# Interface edits in an antibody Fv against a bacterial toxin

The target is a bacterial toxin, or possibly one domain of it: MAGYNLSSKAAADLESIYEYTILQFGLEQARGYLFGLHERFQALAAHPTQGRRADELAPGLRRVEYQSHIVFYISMDNGIRIVRVLHQRMDVTRHL

Starting Fv, with each chain numbered sequentially: VH: EVTLKESGPALVKPTQTLTLTCTFSGFSLDPHEMGVGWIRQPPGKALEWLANIDGTDKKFYNPSLKNRLTISKDTSKNQVVLTMTNMDPVDTATYYCARGLFGIFDVWGQGTMVTVSS VL: DIQMTQSPSSLSASVGDRVTITCLASEDIENLLAWYQQKPGKAPKLLIYAASSLHSGVPSRFSGSGSGTDYTLTISSLQPEDFATYYCQQYARNPLTFGGGTKVEIK

Predicted starting complex, target first:
Amino acid sequence: MAGYNLSSKAAADLESIYEYTILQFGLEQARGYLFGLHERFQALAAHPTQGRRADELAPGLRRVEYQSHIVFYISMDNGIRIVRVLHQRMDVTRHL
Amino acid sequence: EVTLKESGPALVKPTQTLTLTCTFSGFSLDPHEMGVGWIRQPPGKALEWLANIDGTDKKFYNPSLKNRLTISKDTSKNQVVLTMTNMDPVDTATYYCARGLFGIFDVWGQGTMVTVSS
Amino acid sequence: DIQMTQSPSSLSASVGDRVTITCLASEDIENLLAWYQQKPGKAPKLLIYAASSLHSGVPSRFSGSGSGTDYTLTISSLQPEDFATYYCQQYARNPLTFGGGTKVEIK
Repeated sequence: MAGYNLSSKAAADLESIYEYTILQFGLEQARGYLFGLHERFQALAAHPTQGRRADELAPGLRRVEYQSHIVFYISMDNGIRIVRVLHQRMDVTRHL
Repeated sequence: EVTLKESGPALVKPTQTLTLTCTFSGFSLDPHEMGVGWIRQPPGKALEWLANIDGTDKKFYNPSLKNRLTISKDTSKNQVVLTMTNMDPVDTATYYCARGLFGIFDVWGQGTMVTVSS
Repeated sequence: DIQMTQSPSSLSASVGDRVTITCLASEDIENLLAWYQQKPGKAPKLLIYAASSLHSGVPSRFSGSGSGTDYTLTISSLQPEDFATYYCQQYARNPLTFGGGTKVEIK
């Protein structure tokens, strides 16, 4: 099973999403959402080409939607690196 | 590839201390709440959770085994170590390490059988 | 501690049967429940988390339902590879606790 790692910014993105989701929807919803993101990252690691190319933003960058967020990642030799996890209404050019 | 593998002695005498090492690859404990847990299963019996450690070094122990368990990690070696003191024949079981998030174990090692007898 | 009681402890079924396994928690666990499949001599495999969410790669014939204290794993059409022991596990509170298991055998 191929794996994933997180950039420091992606780790901070996940922490912010977790805290926000707890405050808005409670702990059960937050844990479900974050575990669902983990599941998506595992699926992307197994099939790195399933996301849409986003080379216009950075060389080798790909993106995929997960509920209210967009996951930005790059391929690695045996998996992927999660670059950012941004809300779908954010201006990605300002936050990448 | 995401893998975990348990290593340690197959036979331990009563009162001795058991030390088990979980060597993992394909992931890191750096993500928040991503961790490794230890679960055991006596022959023909149900699973019993022992301990968890996460990437922030938070440690959780089954209180029924209090003061017998110590869990630690060595991130440079991708290893988690479980120590269990004062072993008894009732502790005979297969011991698993598993990757856990929020207490959900999505990848397991193959397990290692530990027999406690004179 | 939260006790998890599974029923039945074992059952016999034929390929194609619908199989239902129940798991009762001694207190409300708020859907923080996982199901695992274990074959003899093998480690458990995660099937379902959050009571009803299917783990990646698990066949759609597996489903989970329930709330509060009462939870159910259903296999809609049993396949030869589904003969195994199934465990529920709560992750609402420490210590994490497992049910006693349900063995599904060939009839």

All structures and binding effects described here are computed predictions, not measurements.

## 1. Light S56R

Light S56R, in CDR-L2, is predicted to bind far worse than the starting design, which remains the baseline. The serine takes part in a backbone hydrogen bond with target E39. Arginine might seem a good match for that acidic residue, but the variant cannot be placed reliably on the target, so the cause of the loss is unclear.

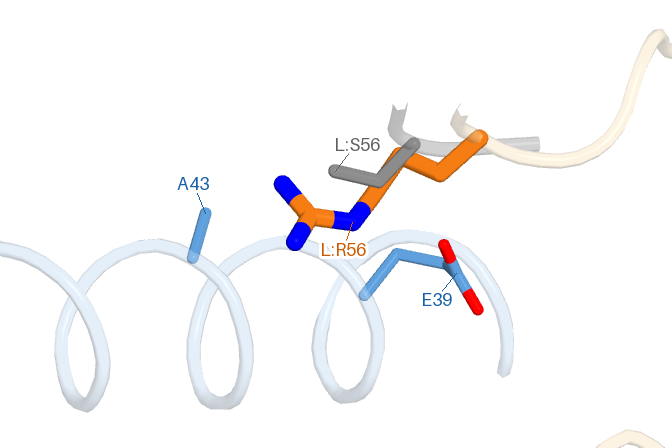
Light S56R near target E39 and A43, with the old side chain in gray, the new one in orange and target residues in blue. Throughout, dashed lines are the polar contacts of just the one model drawn; the text follows the consensus of the predictions, so the two can differ.

## 2. Heavy G26L/I104H

Heavy G26L/I104H gives a large predicted loss and is dropped. In the baseline, heavy G26 in CDR-H1 grazes target G3 and Y4, and heavy I104 in CDR-H3 rests against target F35. The variant yields no dependable complex. Leucine may crowd a site suited to glycine, or the more polar histidine may be a poor partner for target F35.

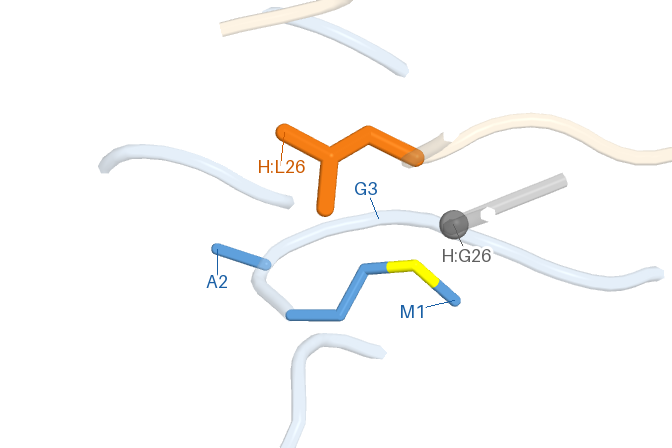
Heavy G26L beside target M1, A2 and G3.

## 3. Light E30S

Light E30S is predicted to bind better and becomes the baseline. This CDR-L1 position makes only marginal contact with target E28, whether it holds glutamate or serine. The likely explanation is electrostatic: like charges repel even without close contact, and a neutral serine removes that cost.

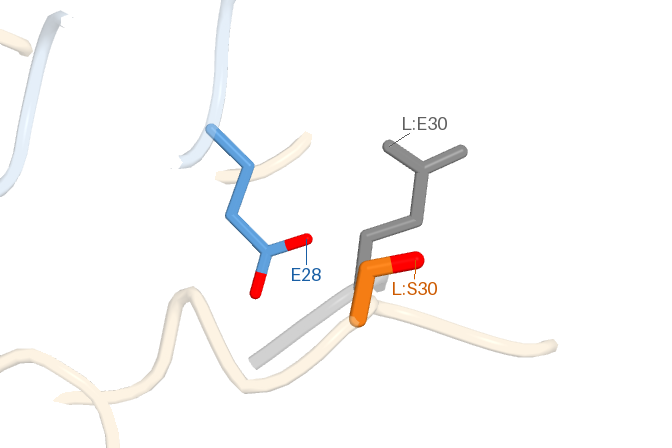
Light E30S beside target E28.

## 4. Heavy R99Q / light Y91M

Heavy R99Q / light Y91M ranks lower than the baseline and is not kept. Heavy R99 in CDR-H3 hydrogen-bonds to target H38, whereas the shorter glutamine only brushes target H38 and Q42. Light position 91 in CDR-L3 stays at the fringe of target R31. Elsewhere, heavy V2 loses its backbone hydrogen bond and packing with target M1, while light Y49 gains a hydrogen bond to target E39. The lost bonds plausibly outweigh the new contacts, though neither edit is tested alone.

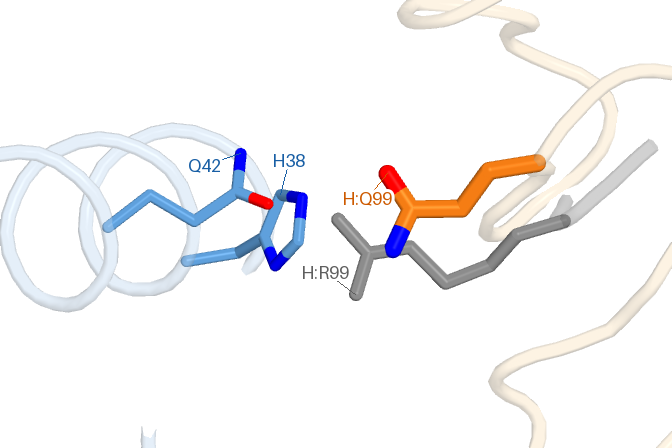
Heavy R99Q with target H38 and Q42.

## 5. Heavy P31L/L101F

With heavy P31L/L101F, the Fv is predicted to bind more weakly, and the baseline stands. In CDR-H1, position 31 trades target L6 for L14 and E15. In CDR-H3, the phenylalanine keeps the leucine's contacts with target F35 and H38 and adds L34. Heavy H32 gains a backbone hydrogen bond with target E15, while heavy V2 stops packing against target M1. These contacts do not readily explain the loss.

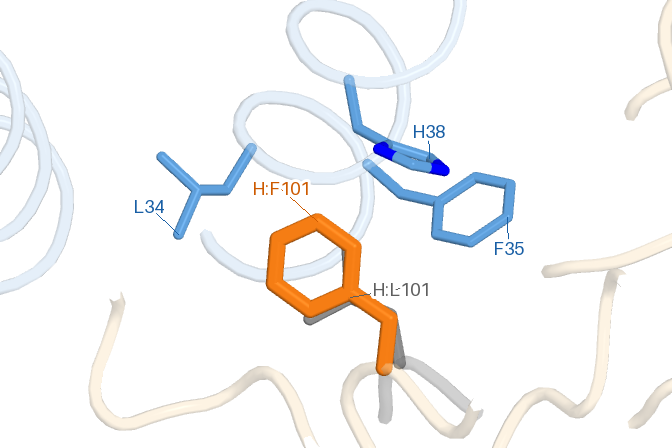
Heavy L101F with target L34, F35 and H38.

## 6. Heavy R99G/F102L

Heavy R99G/F102L is predicted to be very harmful and is discarded. In the baseline CDR-H3, R99 bonds to target H38, and the ring of F102 lies against target Y18, R31 and L34. No trustworthy binding geometry emerges for the variant. Glycine removes the arginine side chain and may loosen the loop, while leucine offers less surface than phenylalanine. Either change could be responsible.

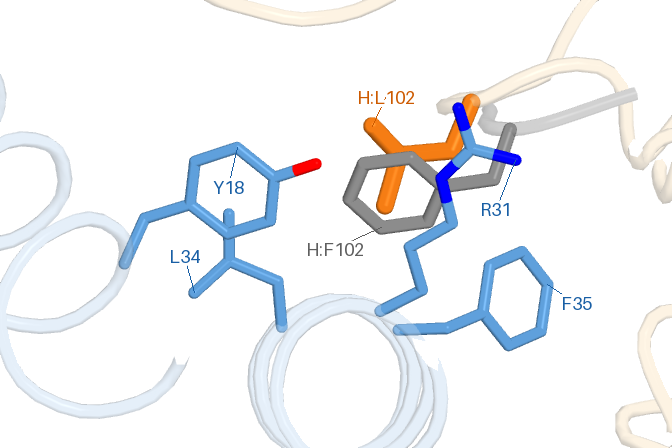
Heavy F102L with target Y18, R31, L34 and F35.

## 7. Heavy H32P/T56K

Heavy H32P/T56K gives a large predicted gain, and both edits enter the baseline. Neither original residue touches the target consistently. The proline in CDR-H1 now nestles against the helical target residues L14, E15, Y18 and L34, and the lysine in CDR-H2 forms a salt bridge with target E15. Heavy E33 also gains a salt bridge with target R31.

Proline's compact, nonpolar ring suits this largely hydrophobic patch, and its restricted backbone may help orient the neighboring glutamate. The trial does not show how the gain divides between the two edits.

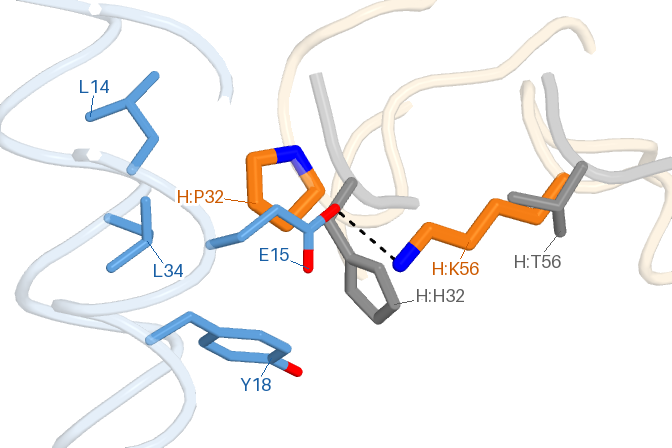
Heavy H32P/T56K with target L14, E15, Y18 and L34.

## 8. Light A92K

Light A92K leaves predicted binding about the same and is not adopted. Neither alanine nor lysine at this CDR-L3 position makes lasting contact with the target, so the added charge appears to have no partner.

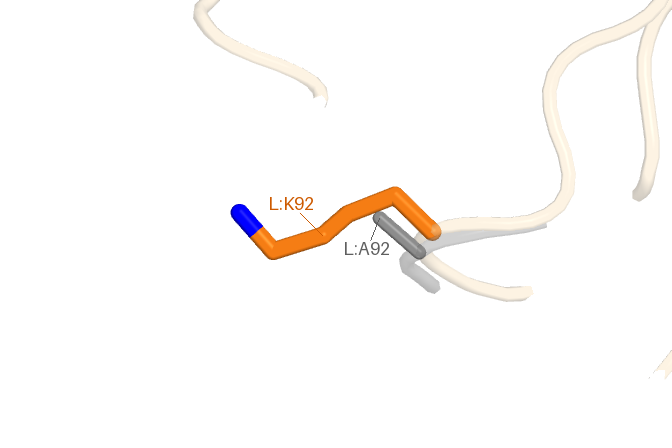
Light A92K, with no target residue close enough to be drawn.

## 9. Heavy D30S/P32L

Heavy D30S/P32L ranks far lower and is set aside. Position 30 in CDR-H1 only skims target L6 with either side chain. Leucine at position 32 still meets target L14, E15 and Y18 but misses L34. Its neighbors also suffer: heavy P31 loses target L6, and heavy E33 loses its hydrogen bond and packing with target Y18. Backbone hydrogen bonds appear elsewhere, but the pattern suggests that CDR-H1 fits less well without the proline, the aspartate or both.

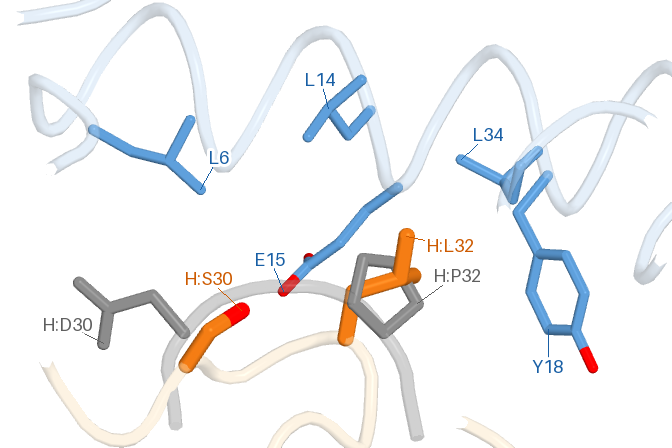
Heavy D30S/P32L with target L6, L14, E15, Y18 and L34.

## 10. Light L32T

Light L32T is predicted to be harmless but no better, so the baseline is unchanged. The CDR-L1 leucine lies against target E28, and the smaller threonine gives up that contact. Nonpolar packing on this charged residue seems to contribute little.

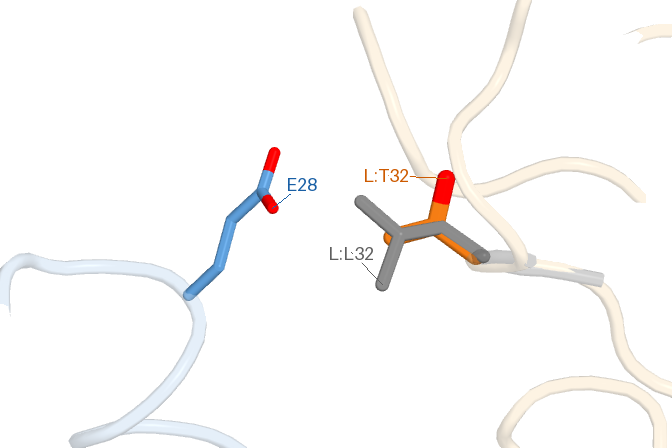
Light L32T near target E28.

## 11. Light L32H

Light L32H ranks about level with the baseline and is not kept. Histidine preserves the packing against target E28, and light N31 gains a hydrogen bond to the same glutamate. That bond may do little more than replace bonds to water.

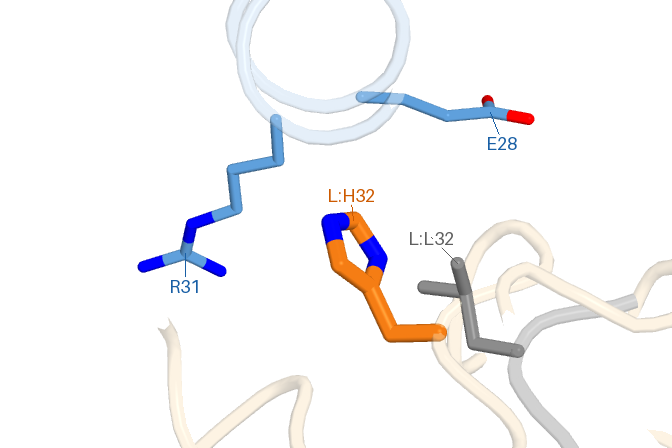
Light L32H near target E28 and R31.

## 12. Light L32I

Light L32I brings neither a predicted gain nor a loss, and leucine stays. Isoleucine contacts target E28, as leucine does. Together with the threonine and histidine variants, this suggests a position tolerant of both shape and polarity.

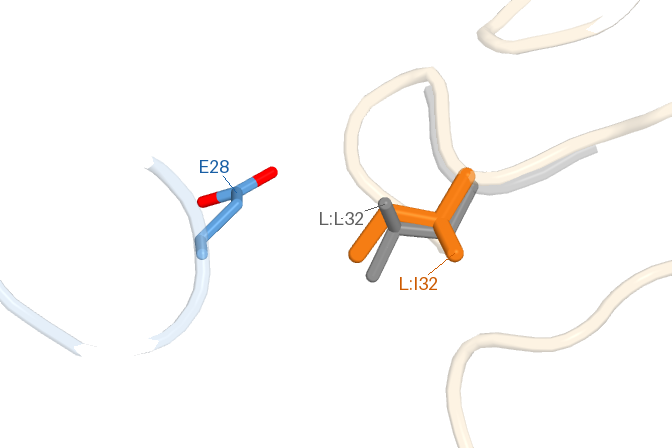
Light L32I near target E28.

## 13. Heavy P31F/E33Y

Heavy P31F/E33Y is predicted to bind about as well as the baseline and is not carried forward. Heavy P31 touches target Y4 and L6, and phenylalanine extends that reach to target L14, L34, H38 and F41. Heavy D30 also gains packing and a hydrogen bond with target L6. Tyrosine at position 33 lies against target Y18 and L34, but forfeits the glutamate's hydrogen bond to Y18 and salt bridge with R31. Heavy P32, L101 and F102 lose some packing as well. The gains and losses may cancel.

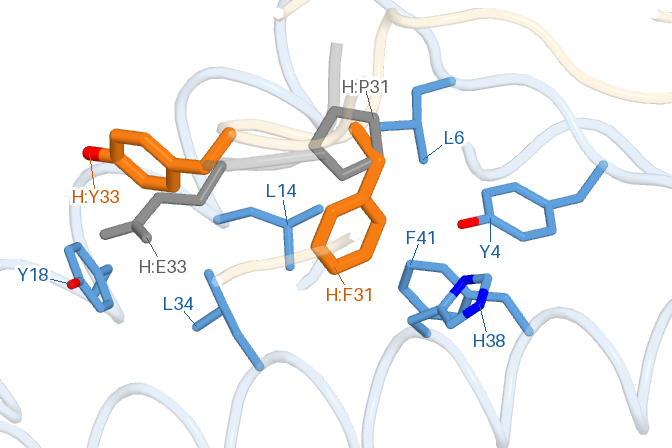
Heavy P31F/E33Y with target Y4, L6, L14, Y18, L34, H38 and F41.

## 14. Heavy P32A

Heavy P32A is predicted to bind far more weakly, so proline is retained. Where proline contacts target L14, E15, Y18 and L34, alanine scarcely reaches Y18. Heavy M34 also loses its contact with target H38. This single edit isolates the importance of the proline, which probably both fills the patch and holds CDR-H1 in shape.

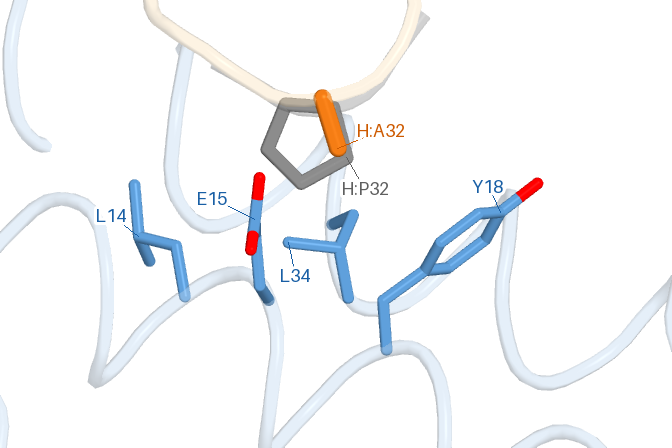
Heavy P32A with target L14, E15, Y18 and L34.

## 15. Light Y49F

Light Y49F makes no appreciable difference to predicted binding, and the baseline keeps tyrosine. Both rings at this framework position sit against target F35 and E39, which suggests that the hydroxyl is dispensable.

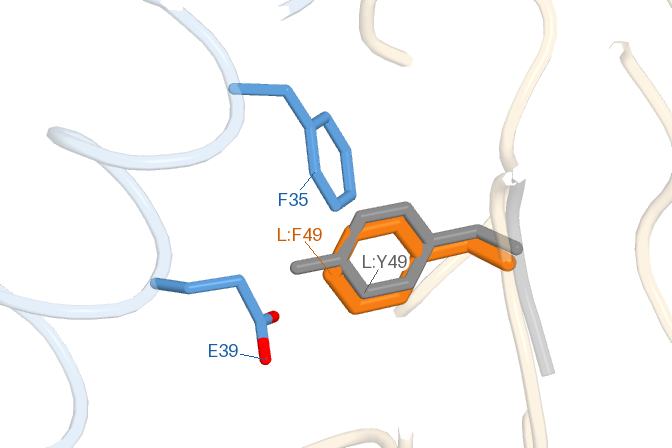
Light Y49F with target F35 and E39.

## 16. Heavy P31E

Heavy P31E produces a large predicted loss and is rejected. Proline packs against target Y4 and L6, whereas glutamate hydrogen-bonds to Y4 and lies against L6 and L14. Placing a charge among leucines is probably costly, because they cannot replace the water it sheds. The effect also spreads along CDR-H1: heavy P32 loses target Y18, and heavy E33 loses its hydrogen bond to target Y18 and salt bridge with R31.

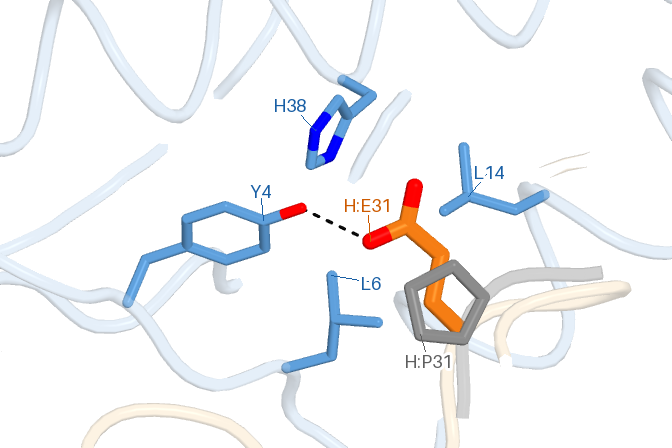
Heavy P31E with target Y4, L6, L14 and H38.

## 17. Heavy M34H/R99Y

Heavy M34H/R99Y is predicted to bind much worse, leaving the baseline in place. Both original residues engage target H38, the CDR-H1 methionine by packing and the CDR-H3 arginine by a hydrogen bond. The new histidine bonds to target Y4 instead, and the tyrosine lies against target H38 without bonding to it. Despite some new contacts elsewhere, heavy P31, P32 and F102 lose target L6, E15 and F35, respectively. A poorer fit around target H38 is a plausible cause, but it cannot be assigned to either edit.

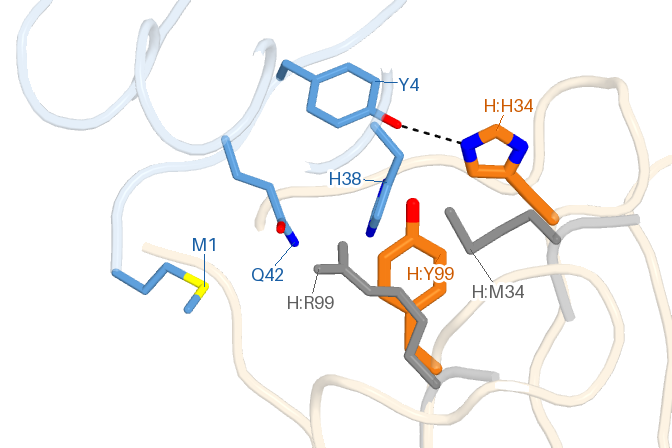
Heavy M34H/R99Y with target M1, Y4, H38 and Q42.

## 18. Heavy P31F

Heavy P31F alone is predicted to bind more tightly and joins the baseline. The proline reaches only target Y4 and L6, whereas the phenylalanine spans target Y4, L14, L34, H38 and F41. Heavy D30 takes over the contact with target L6. A large nonpolar ring appears well matched to this mostly aromatic and aliphatic site. The variant differs from that of trial 13 only in retaining heavy E33, which implies that E33Y offsets the benefit there.

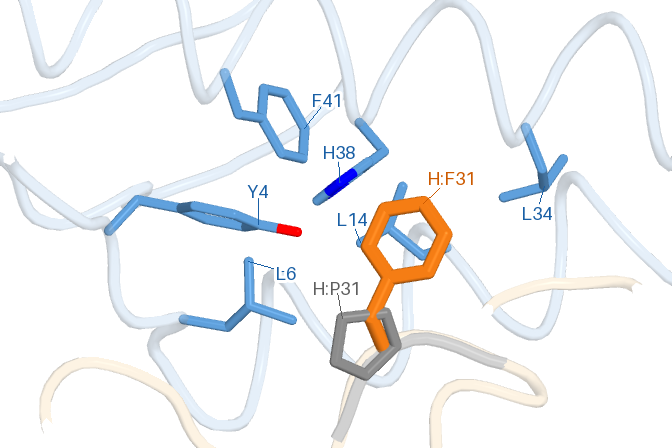
Heavy P31F with target Y4, L6, L14, L34, H38 and F41.

## Final design

The best design overall carries heavy P31F/H32P/T56K and light E30S, and it is predicted to bind far better than the start, with a confidently modelled interface.

Final sequence: VH: EVTLKESGPALVKPTQTLTLTCTFSGFSLDFPEMGVGWIRQPPGKALEWLANIDGKDKKFYNPSLKNRLTISKDTSKNQVVLTMTNMDPVDTATYYCARGLFGIFDVWGQGTMVTVSS VL: DIQMTQSPSSLSASVGDRVTITCLASEDISNLLAWYQQKPGKAPKLLIYAASSLHSGVPSRFSGSGSGTDYTLTISSLQPEDFATYYCQQYARNPLTFGGGTKVEIK

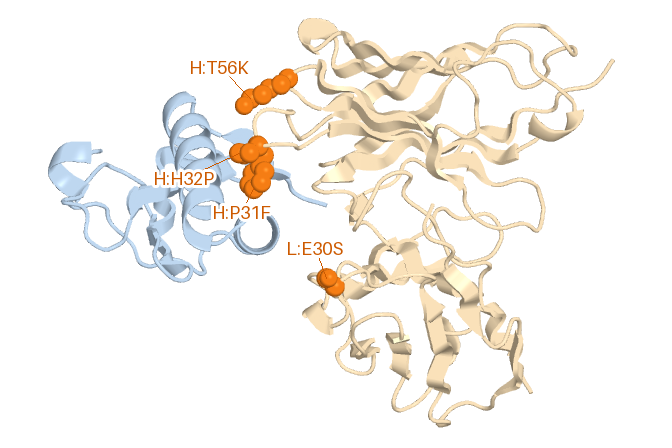
The final complex, with the target in pale blue, the binder in pale orange and the side chains that differ from the start as orange spheres.

## What the predictions favor

The predictions favor an interface carried mainly by CDR-H1 and CDR-H3. At heavy 31, a large aromatic side chain suits the site formed by target Y4, L14, L34, H38 and F41. At heavy 32, proline fits best of the residues tried. Complementary charges border this nonpolar core, with heavy E33 facing target R31 and heavy K56 facing target E15, although the lysine is never tested alone.

The favored design also keeps hydrophobic heavy L101, F102 and I104 and an aromatic ring at light 49 around target F35. Heavy M34 packs against target H38, heavy R99 and D106 hydrogen-bond to it, and light H55 and S56 bond to target E39. Near target E28, a neutral serine at light 30 is preferred to glutamate, while light 32 and 92 tolerate the substitutions tried.

The clearest things to avoid are an acidic residue at heavy 31, loss of the proline at heavy 32 and arginine at light 56. Every variant that replaces heavy R99 also ranks lower, though always alongside another edit. Added contacts alone do not ensure a predicted gain, particularly when existing hydrogen bonds and salt bridges are lost in exchange.